Client: The target is ribosome-binding factor A from the Parcubacteria group: MKTTKAEKMREAIRHAAAEFMAEASNRTSLVTVTNVHLAKRGDSATVLITVFPDDKEKEALEFASRQGGALRDFISKRISLQRVPYISFALDVGEKNRQKLDELSNS

My starting minibinder is: NDDFTAEGKKNIKAIELVVLKIDHLLKKNDGKVSDMTKLNLAFFVKKLGLSRKKYVRIMKKVLEKQRKKLGKYYDLVEKVLLEIMDIVEKLRQ

Predicted structure:
């Protein structure tokens, strides 16, 4: 299956965000970047994350939401983009819900 | 070795967190861990600044501690941990 130009750009942002979050986060939680949603005009991007263990979610999301400007700067130094998008973070609700349903099914 | 220092204890706890995450994913995903998950874990491990030798020593200590919990996934968790260190070394180049 062909990888489109938009998918290549999204994947590059995903890799940069994963590196950034690992370097910036503490050793008490694992923040995983699962996806990046680009707006149709490319002027904003939402980085979807999961957090392990679950009781660190609030802390990690609060930390990440303070880092939008820093991540944008990190990306601009590593990726040649025509415009650097506005960056926001959100929990990956689909992945989070799938994991929670699996846990409840096993109990 | 420095296992009893504050830094050593933090490294052991960090690798334990990685081991438990891999175990969780293998049990949930029919013995699979995605390449993106391995990459995310590799960035986390890279931050610890461990040589391969020190990583493997800590890894074996944590794996042995967790042997009963890991059960049939013990060898597969070890394999994934070694793959993660391979990725870390590649990222350092």
């Amino acid at each position: 299956m062909k990888t489109t130009k938009a998918e290549k750009m999204r994947e590059a942002i995903r890799h940069a965000a994963a590196e950034f979050m690992a370097e910036a986060s503490n050793r008490t939680s694992l923040v995983t970047v699962t996806n990046v949603h680009l707006a149709k005009r490319g002027d904003s991007a939402t980085v979807l994350i999961t957090v392990f263990p679950d009781d660190k979610e609030k802390e990690a999301l609060e930390f990440a939401s303070r880092q939008g400007g820093a991540l944008r700067d990190f990306i601009s130094k590593r990726i040649s983009l025509q415009r650097v998008p506005y960056i926001s973070f959100a929990l990956d609700v689909g992945e989070k819900n799938r994991q929670k349903l699996d846990e409840l099914s096993n109990s | 070795n420095d296992d009893f220092t504050a830094e050593g204890k933090k490294n052991i706890k960090a690798i334990e967190l990685v081991v438990l995450k891999i175990d969780h994913l293998l049990k949930k995903n029919d013995g699979k861990v995605s390449d993106m998950t391995k990459l995310n874990l590799a960035f986390f491990v890279k931050k610890l600044g461990l040589s391969r030798k020190k990583y493997v020593r800590i890894m074996k200590k944590v794996l042995e501690k967790q042997r009963k919990k890991l059960g049939k996934y013990y060898d597969l968790v070890e394999k994934v941990l070694l793959e993660i260190m391979d990725i870390v070394e590649k990222l350092r180049q």

Consultant: All the structures and binding outcomes we discuss are computed, not measured.

Client: Should I worry about M36W harming binding?

Consultant: Yes, binding is predicted to worsen greatly. Met36, on the binder's second helix, rests against target Arg14. With tryptophan, no reliable complex emerges, perhaps because a rigid double ring cannot fit where flexible methionine does.

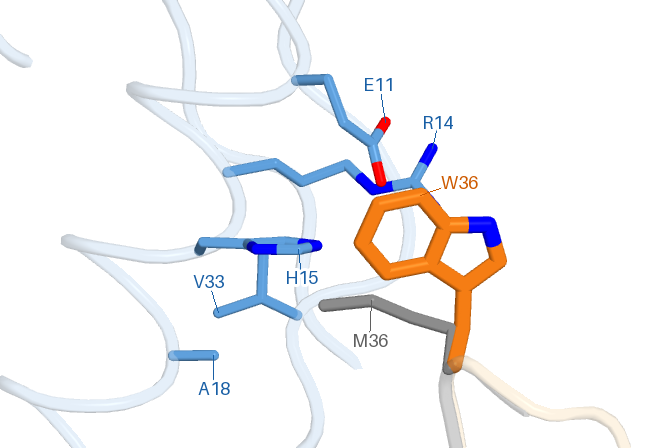
M36W overlaid on the earlier pose near target Arg14 and His15, with the old side chain gray, the new orange and target residues blue. In every panel, a dashed line is a polar contact in that particular model; the text goes by what most predictions agree on, which may be fewer bonds.

Client: What do you predict for L39Y, N40Q and F43Y together?

Consultant: Complex formation is predicted to be strongly disfavoured. Originally, binder Leu39 meets target His15, Asn40 touches target Thr32 and hydrogen-bonds to the Val33 backbone, and Phe43 covers target Ala18 and Glu19. This candidate finds no dependable placement, and no single mutation can be blamed.

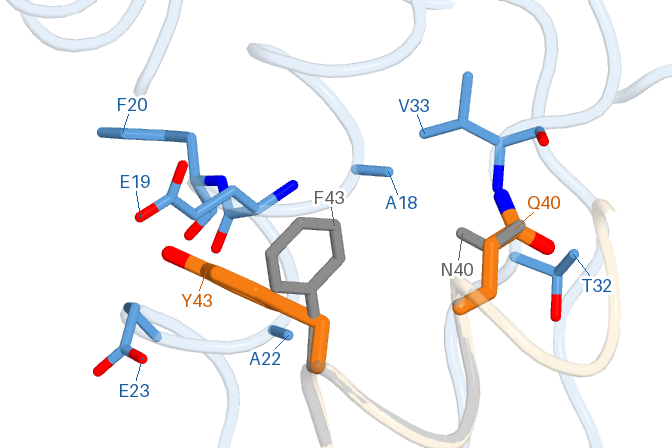
N40Q and F43Y overlaid on the earlier pose, near target Ala18, Glu19, Thr32 and Val33.

Client: How does F43K fare against the current lead?

Consultant: Far worse, by prediction. Lysine could in principle pair with target Glu19, yet the binding position becomes uncertain. The ring's broad contact with target Ala18 and Glu19 probably matters more than a matching charge.

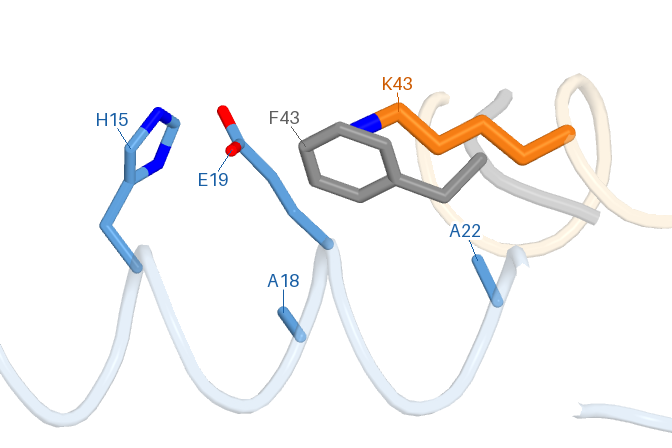
F43K beside target His15, Ala18, Glu19 and Ala22.

Client: Does K47R strengthen binding?

Consultant: No, predicted binding gets much weaker. Binder Lys47 lies against target Ala22 and Glu23, hydrogen-bonding to the backbone of Ala22 and Ser25. Arginine keeps the charge but yields no convincing complex; its wide, flat tip may fit this helix end poorly.

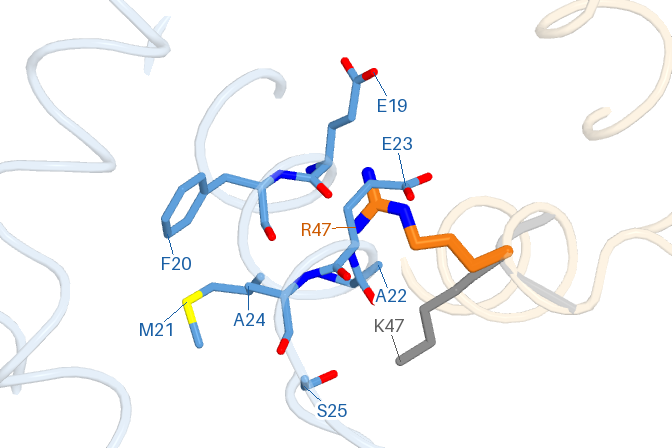
K47R overlaid on the earlier pose near target Ala22, Glu23 and Ser25.

Client: Would L48W tighten the grip?

Consultant: No, the modelled grip weakens. Tryptophan leans on target Arg27 as leucine does. Binder Lys28 gains a salt bridge to target Glu95, but binder Lys47 loses hold of target Ala22, which may be the greater cost.

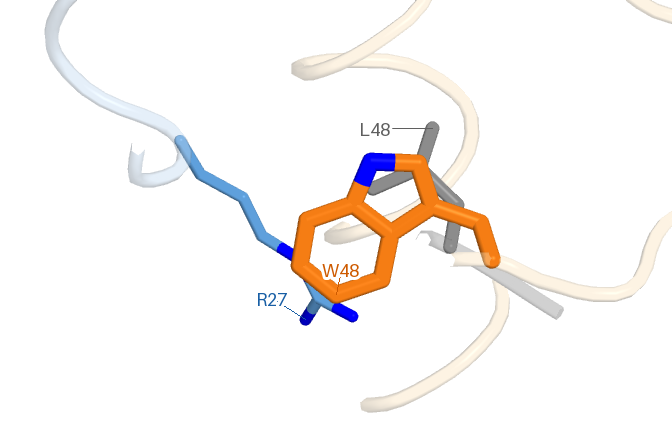
L48W beside target Arg27.

Client: Should I worry about combining H24F, F43W and K47H?

Consultant: Yes, expect much poorer binding. Binder His24, on the first helix, has no lasting target contact, but Phe43 and Lys47 both grip the target helix around Ala18 to Glu23. The candidate has no trustworthy pose, and the mutations' effects cannot be separated.

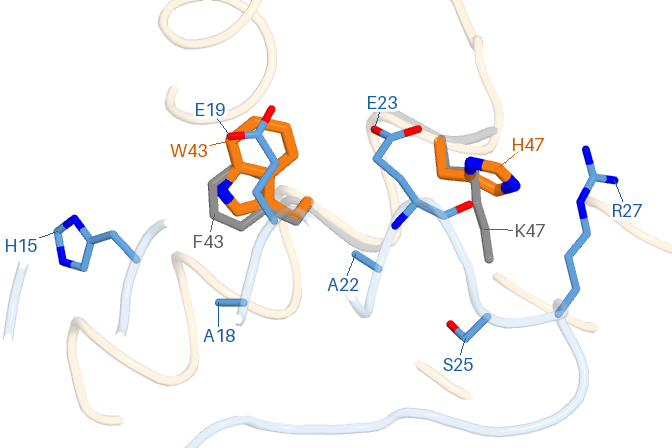
K47H and F43W overlaid on the earlier pose near target Ala18, Glu19, Ala22 and Glu23.

Client: Predict the effect of K21Y.

Consultant: Complex formation is predicted to be strongly favoured. Binder Lys21 lies on target Leu30 and Phe52. Tyrosine keeps both contacts and adds hydrogen bonds to target Thr32 and Thr50. A ring with a hydroxyl seems to suit these strands, where hydrophobic and polar groups sit together. Although binder Glu7 and Leu48 lose contacts with target Arg27, this becomes the current lead.

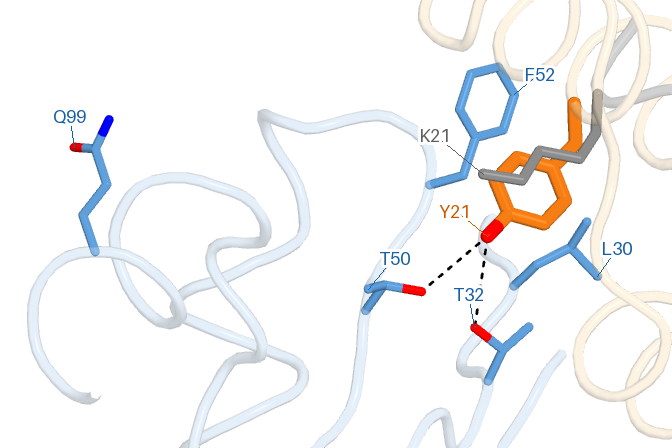
K21Y among target Leu30, Thr32, Thr50 and Phe52.

Client: How does L48W fare on this lead?

Consultant: About equally, in the prediction. Leucine now only grazes target Arg27, while tryptophan rests against it. This time binder Lys47 loses nothing, which may explain the milder result. With no gain, Leu48 stays.

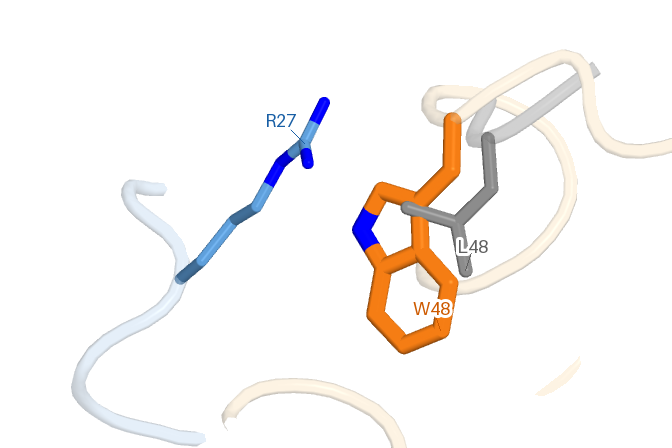
L48W next to target Arg27.

Client: Does L39R strengthen binding?

Consultant: No, computed binding drops sharply. Leucine sits against target His15, whereas arginine finds no stable partner, and binder Tyr21 loses its hydrogen bond to target Thr50. A long cation may be unwelcome near target Arg14 and His15.

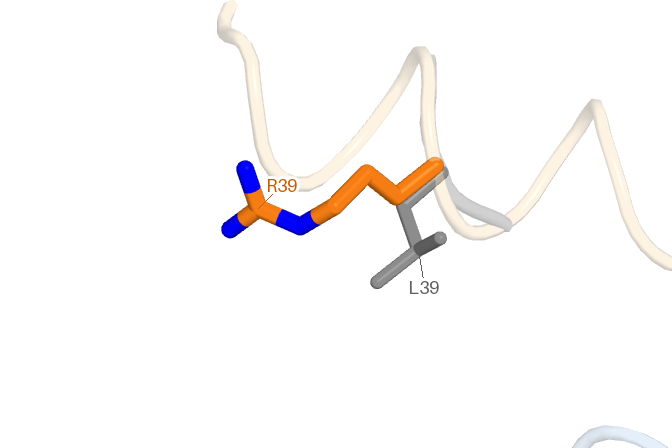
L39R with the old binder overlaid on the new pose, and no target residue close enough to draw.

Client: Would K47H improve the grip?

Consultant: No, predicted binding stays roughly where it is. In this lead, binder Lys47 only brushes target Glu23, and histidine settles against it. The compact ring appears tolerated, but lysine stays.

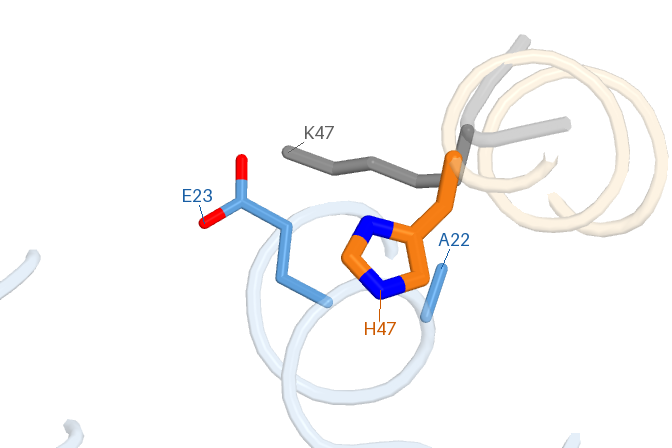
K47H beside target Ala22 and Glu23.

Client: Should I worry about H24D?

Consultant: No, it seems to leave modelled binding alone. Binder His24 now touches target Phe52, and so does aspartate, suggesting this contact needs no ring. The lead is unchanged.

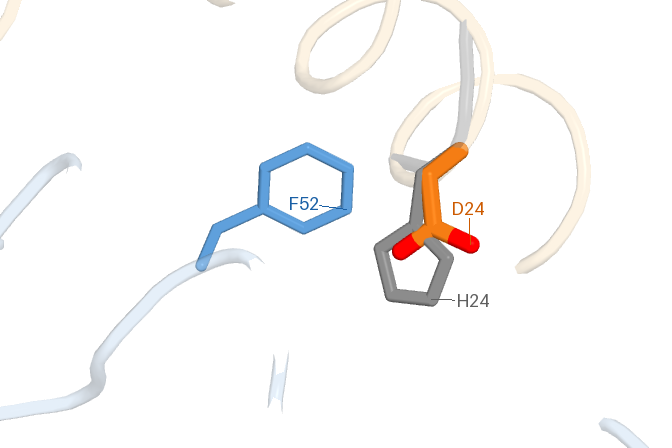
H24D near target Phe52, with the old binder overlaid on the new pose.

Client: What do you predict for V18I, F44Y and L81A?

Consultant: Complex formation is predicted to be favoured. Binder Val18 hardly reaches target Leu30, while the longer isoleucine nestles against it. Tyr44 keeps phenylalanine's contacts with target Ser25 and Leu30, trades Asn26 for Ala22, and hydrogen-bonds to the Val31 backbone. Position 81, on the binder's fourth helix, has no steady target contact either way. The new contacts plausibly help, but no mutation is tested alone. All three enter the current lead.

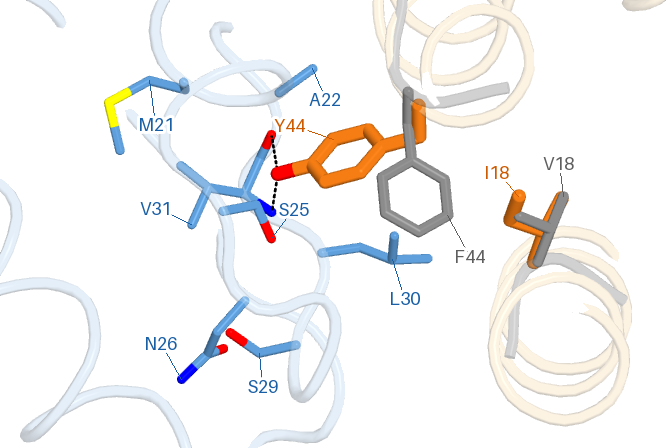
F44Y and V18I near target Ala22, Ser25, Leu30 and Val31.

Client: How does A14E compare with that lead?

Consultant: It is predicted to fare better. Alanine scarcely meets target Arg27; glutamate lies along it and forms a salt bridge. Binder Glu7 also regains its bridge to that arginine, so complementary charge is the likely benefit. This becomes the current lead.

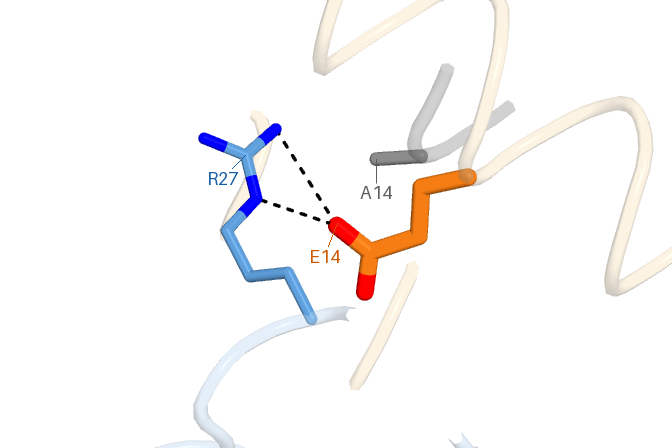
A14E beside target Arg27.

Client: Does F43K strengthen binding in this setting?

Consultant: No, predicted binding is again far weaker. Without the ring over target Ala18 and Glu19, no credible complex forms. The gains elsewhere apparently cannot replace it.

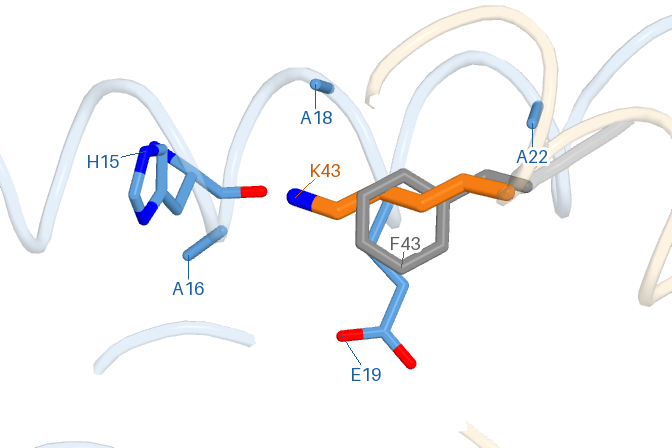
F43K overlaid on the earlier pose near target His15, Ala18, Glu19 and Ala22.

Client: Would E7D tighten the grip?

Consultant: No, the computed grip stays about the same. The shorter acid still forms a salt bridge with target Arg27, so either length seems adequate. Glu7 stays.

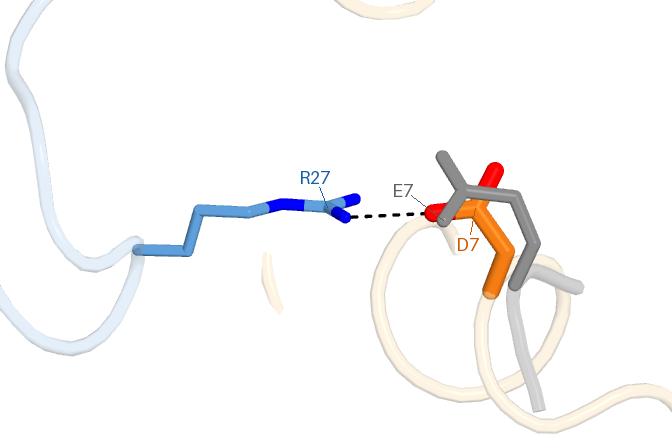
E7D beside target Arg27.

Client: Should I worry about K10E?

Consultant: No, expect little change in binding. Binder Lys10 rests against target Arg27, while glutamate makes only glancing contact and no salt bridge. Opposite charge seems of little use without the right placement, and Lys10 stays.

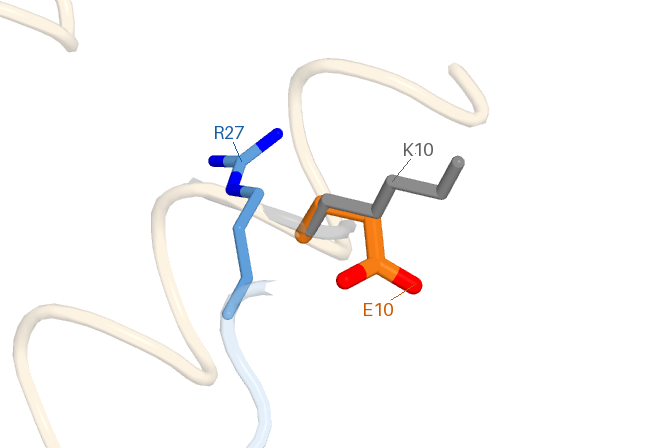
K10E near target Arg27.

Client: Predict the outcome of L17F.

Consultant: Complex formation is predicted to be disfavoured. Phenylalanine keeps leucine's contacts with target Ser29, Leu30 and Phe52 and adds Thr28 and Pro53. However, binder Glu7 and Asn11 lose their bonds to target Arg27, and binder Ile18 leaves target Leu30. The larger ring may nudge the first helix out of place.

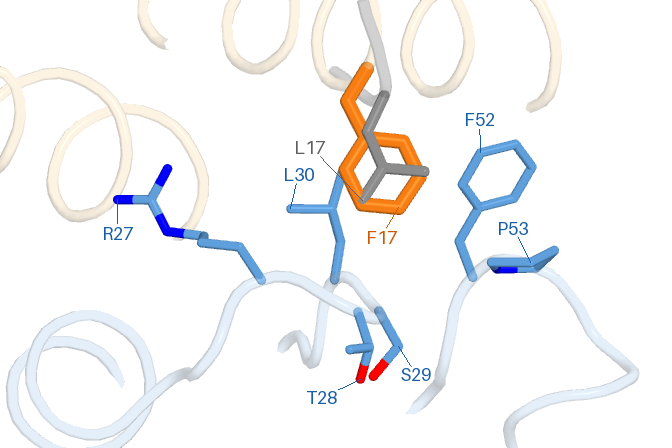
L17F among target Thr28, Ser29, Leu30, Phe52 and Pro53.

Client: How does N40H fare against the current lead?

Consultant: Far worse, according to the prediction. Histidine retains asparagine's contact with target Thr32 and its hydrogen bond to the Val33 backbone, and also presses on Ala18 and Val33. These contacts do not explain the drop.

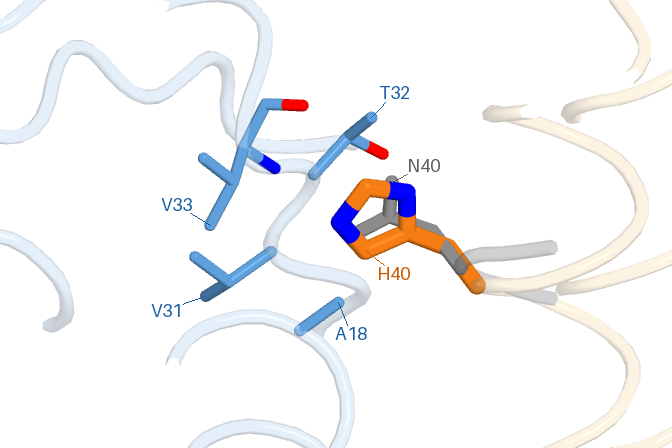
N40H near target Ala18, Thr32 and Val33.

Client: Which design comes out best overall?

Consultant: The one carrying A14E, V18I, K21Y, F44Y and L81A. It has a confidently modelled interface and is predicted to bind far better than the start: NDDFTAEGKKNIKEIELIVLYIDHLLKKNDGKVSDMTKLNLAFYVKKLGLSRKKYVRIMKKVLEKQRKKLGKYYDLVEKVALEIMDIVEKLRQ

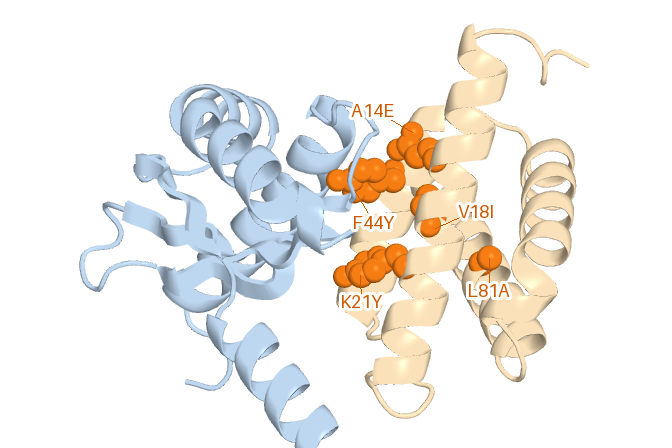
The whole final complex, with the target pale blue, the binder pale orange and side chains that differ from the start as orange spheres.

Client: What does this target want from a binder?

Consultant: On the binder's first helix, the predictions favour tyrosine at 21, covering target Leu30 and Phe52 while hydrogen-bonding to Thr32, with aliphatic Leu17 and Ile18 nearby. They also favour acids that reach target Arg27: glutamate at 14 and either acid at 7.

On the second helix, they favour flexible Met36 and hydrophobic Leu39 by target Arg14 and His15, small polar Asn40 at the Val33 backbone, and aromatic Phe43 over Ala18 and Glu19. Binder Tyr44 reaches the target's Val31 backbone, though its benefit, like Ile18's, is seen only in combination. Lysine or histidine serves at binder position 47, and positions 10 and 24 tolerate an acid.

The predictions argue against bulkier rings at binder positions 17, 36 and 40, arginine at 39 or 47, and lysine at 43. Tryptophan at 48 is neutral at best. Extra contact alone is no guide: the larger side chains they favour add a well-placed hydrogen bond or salt bridge while keeping the central packing intact.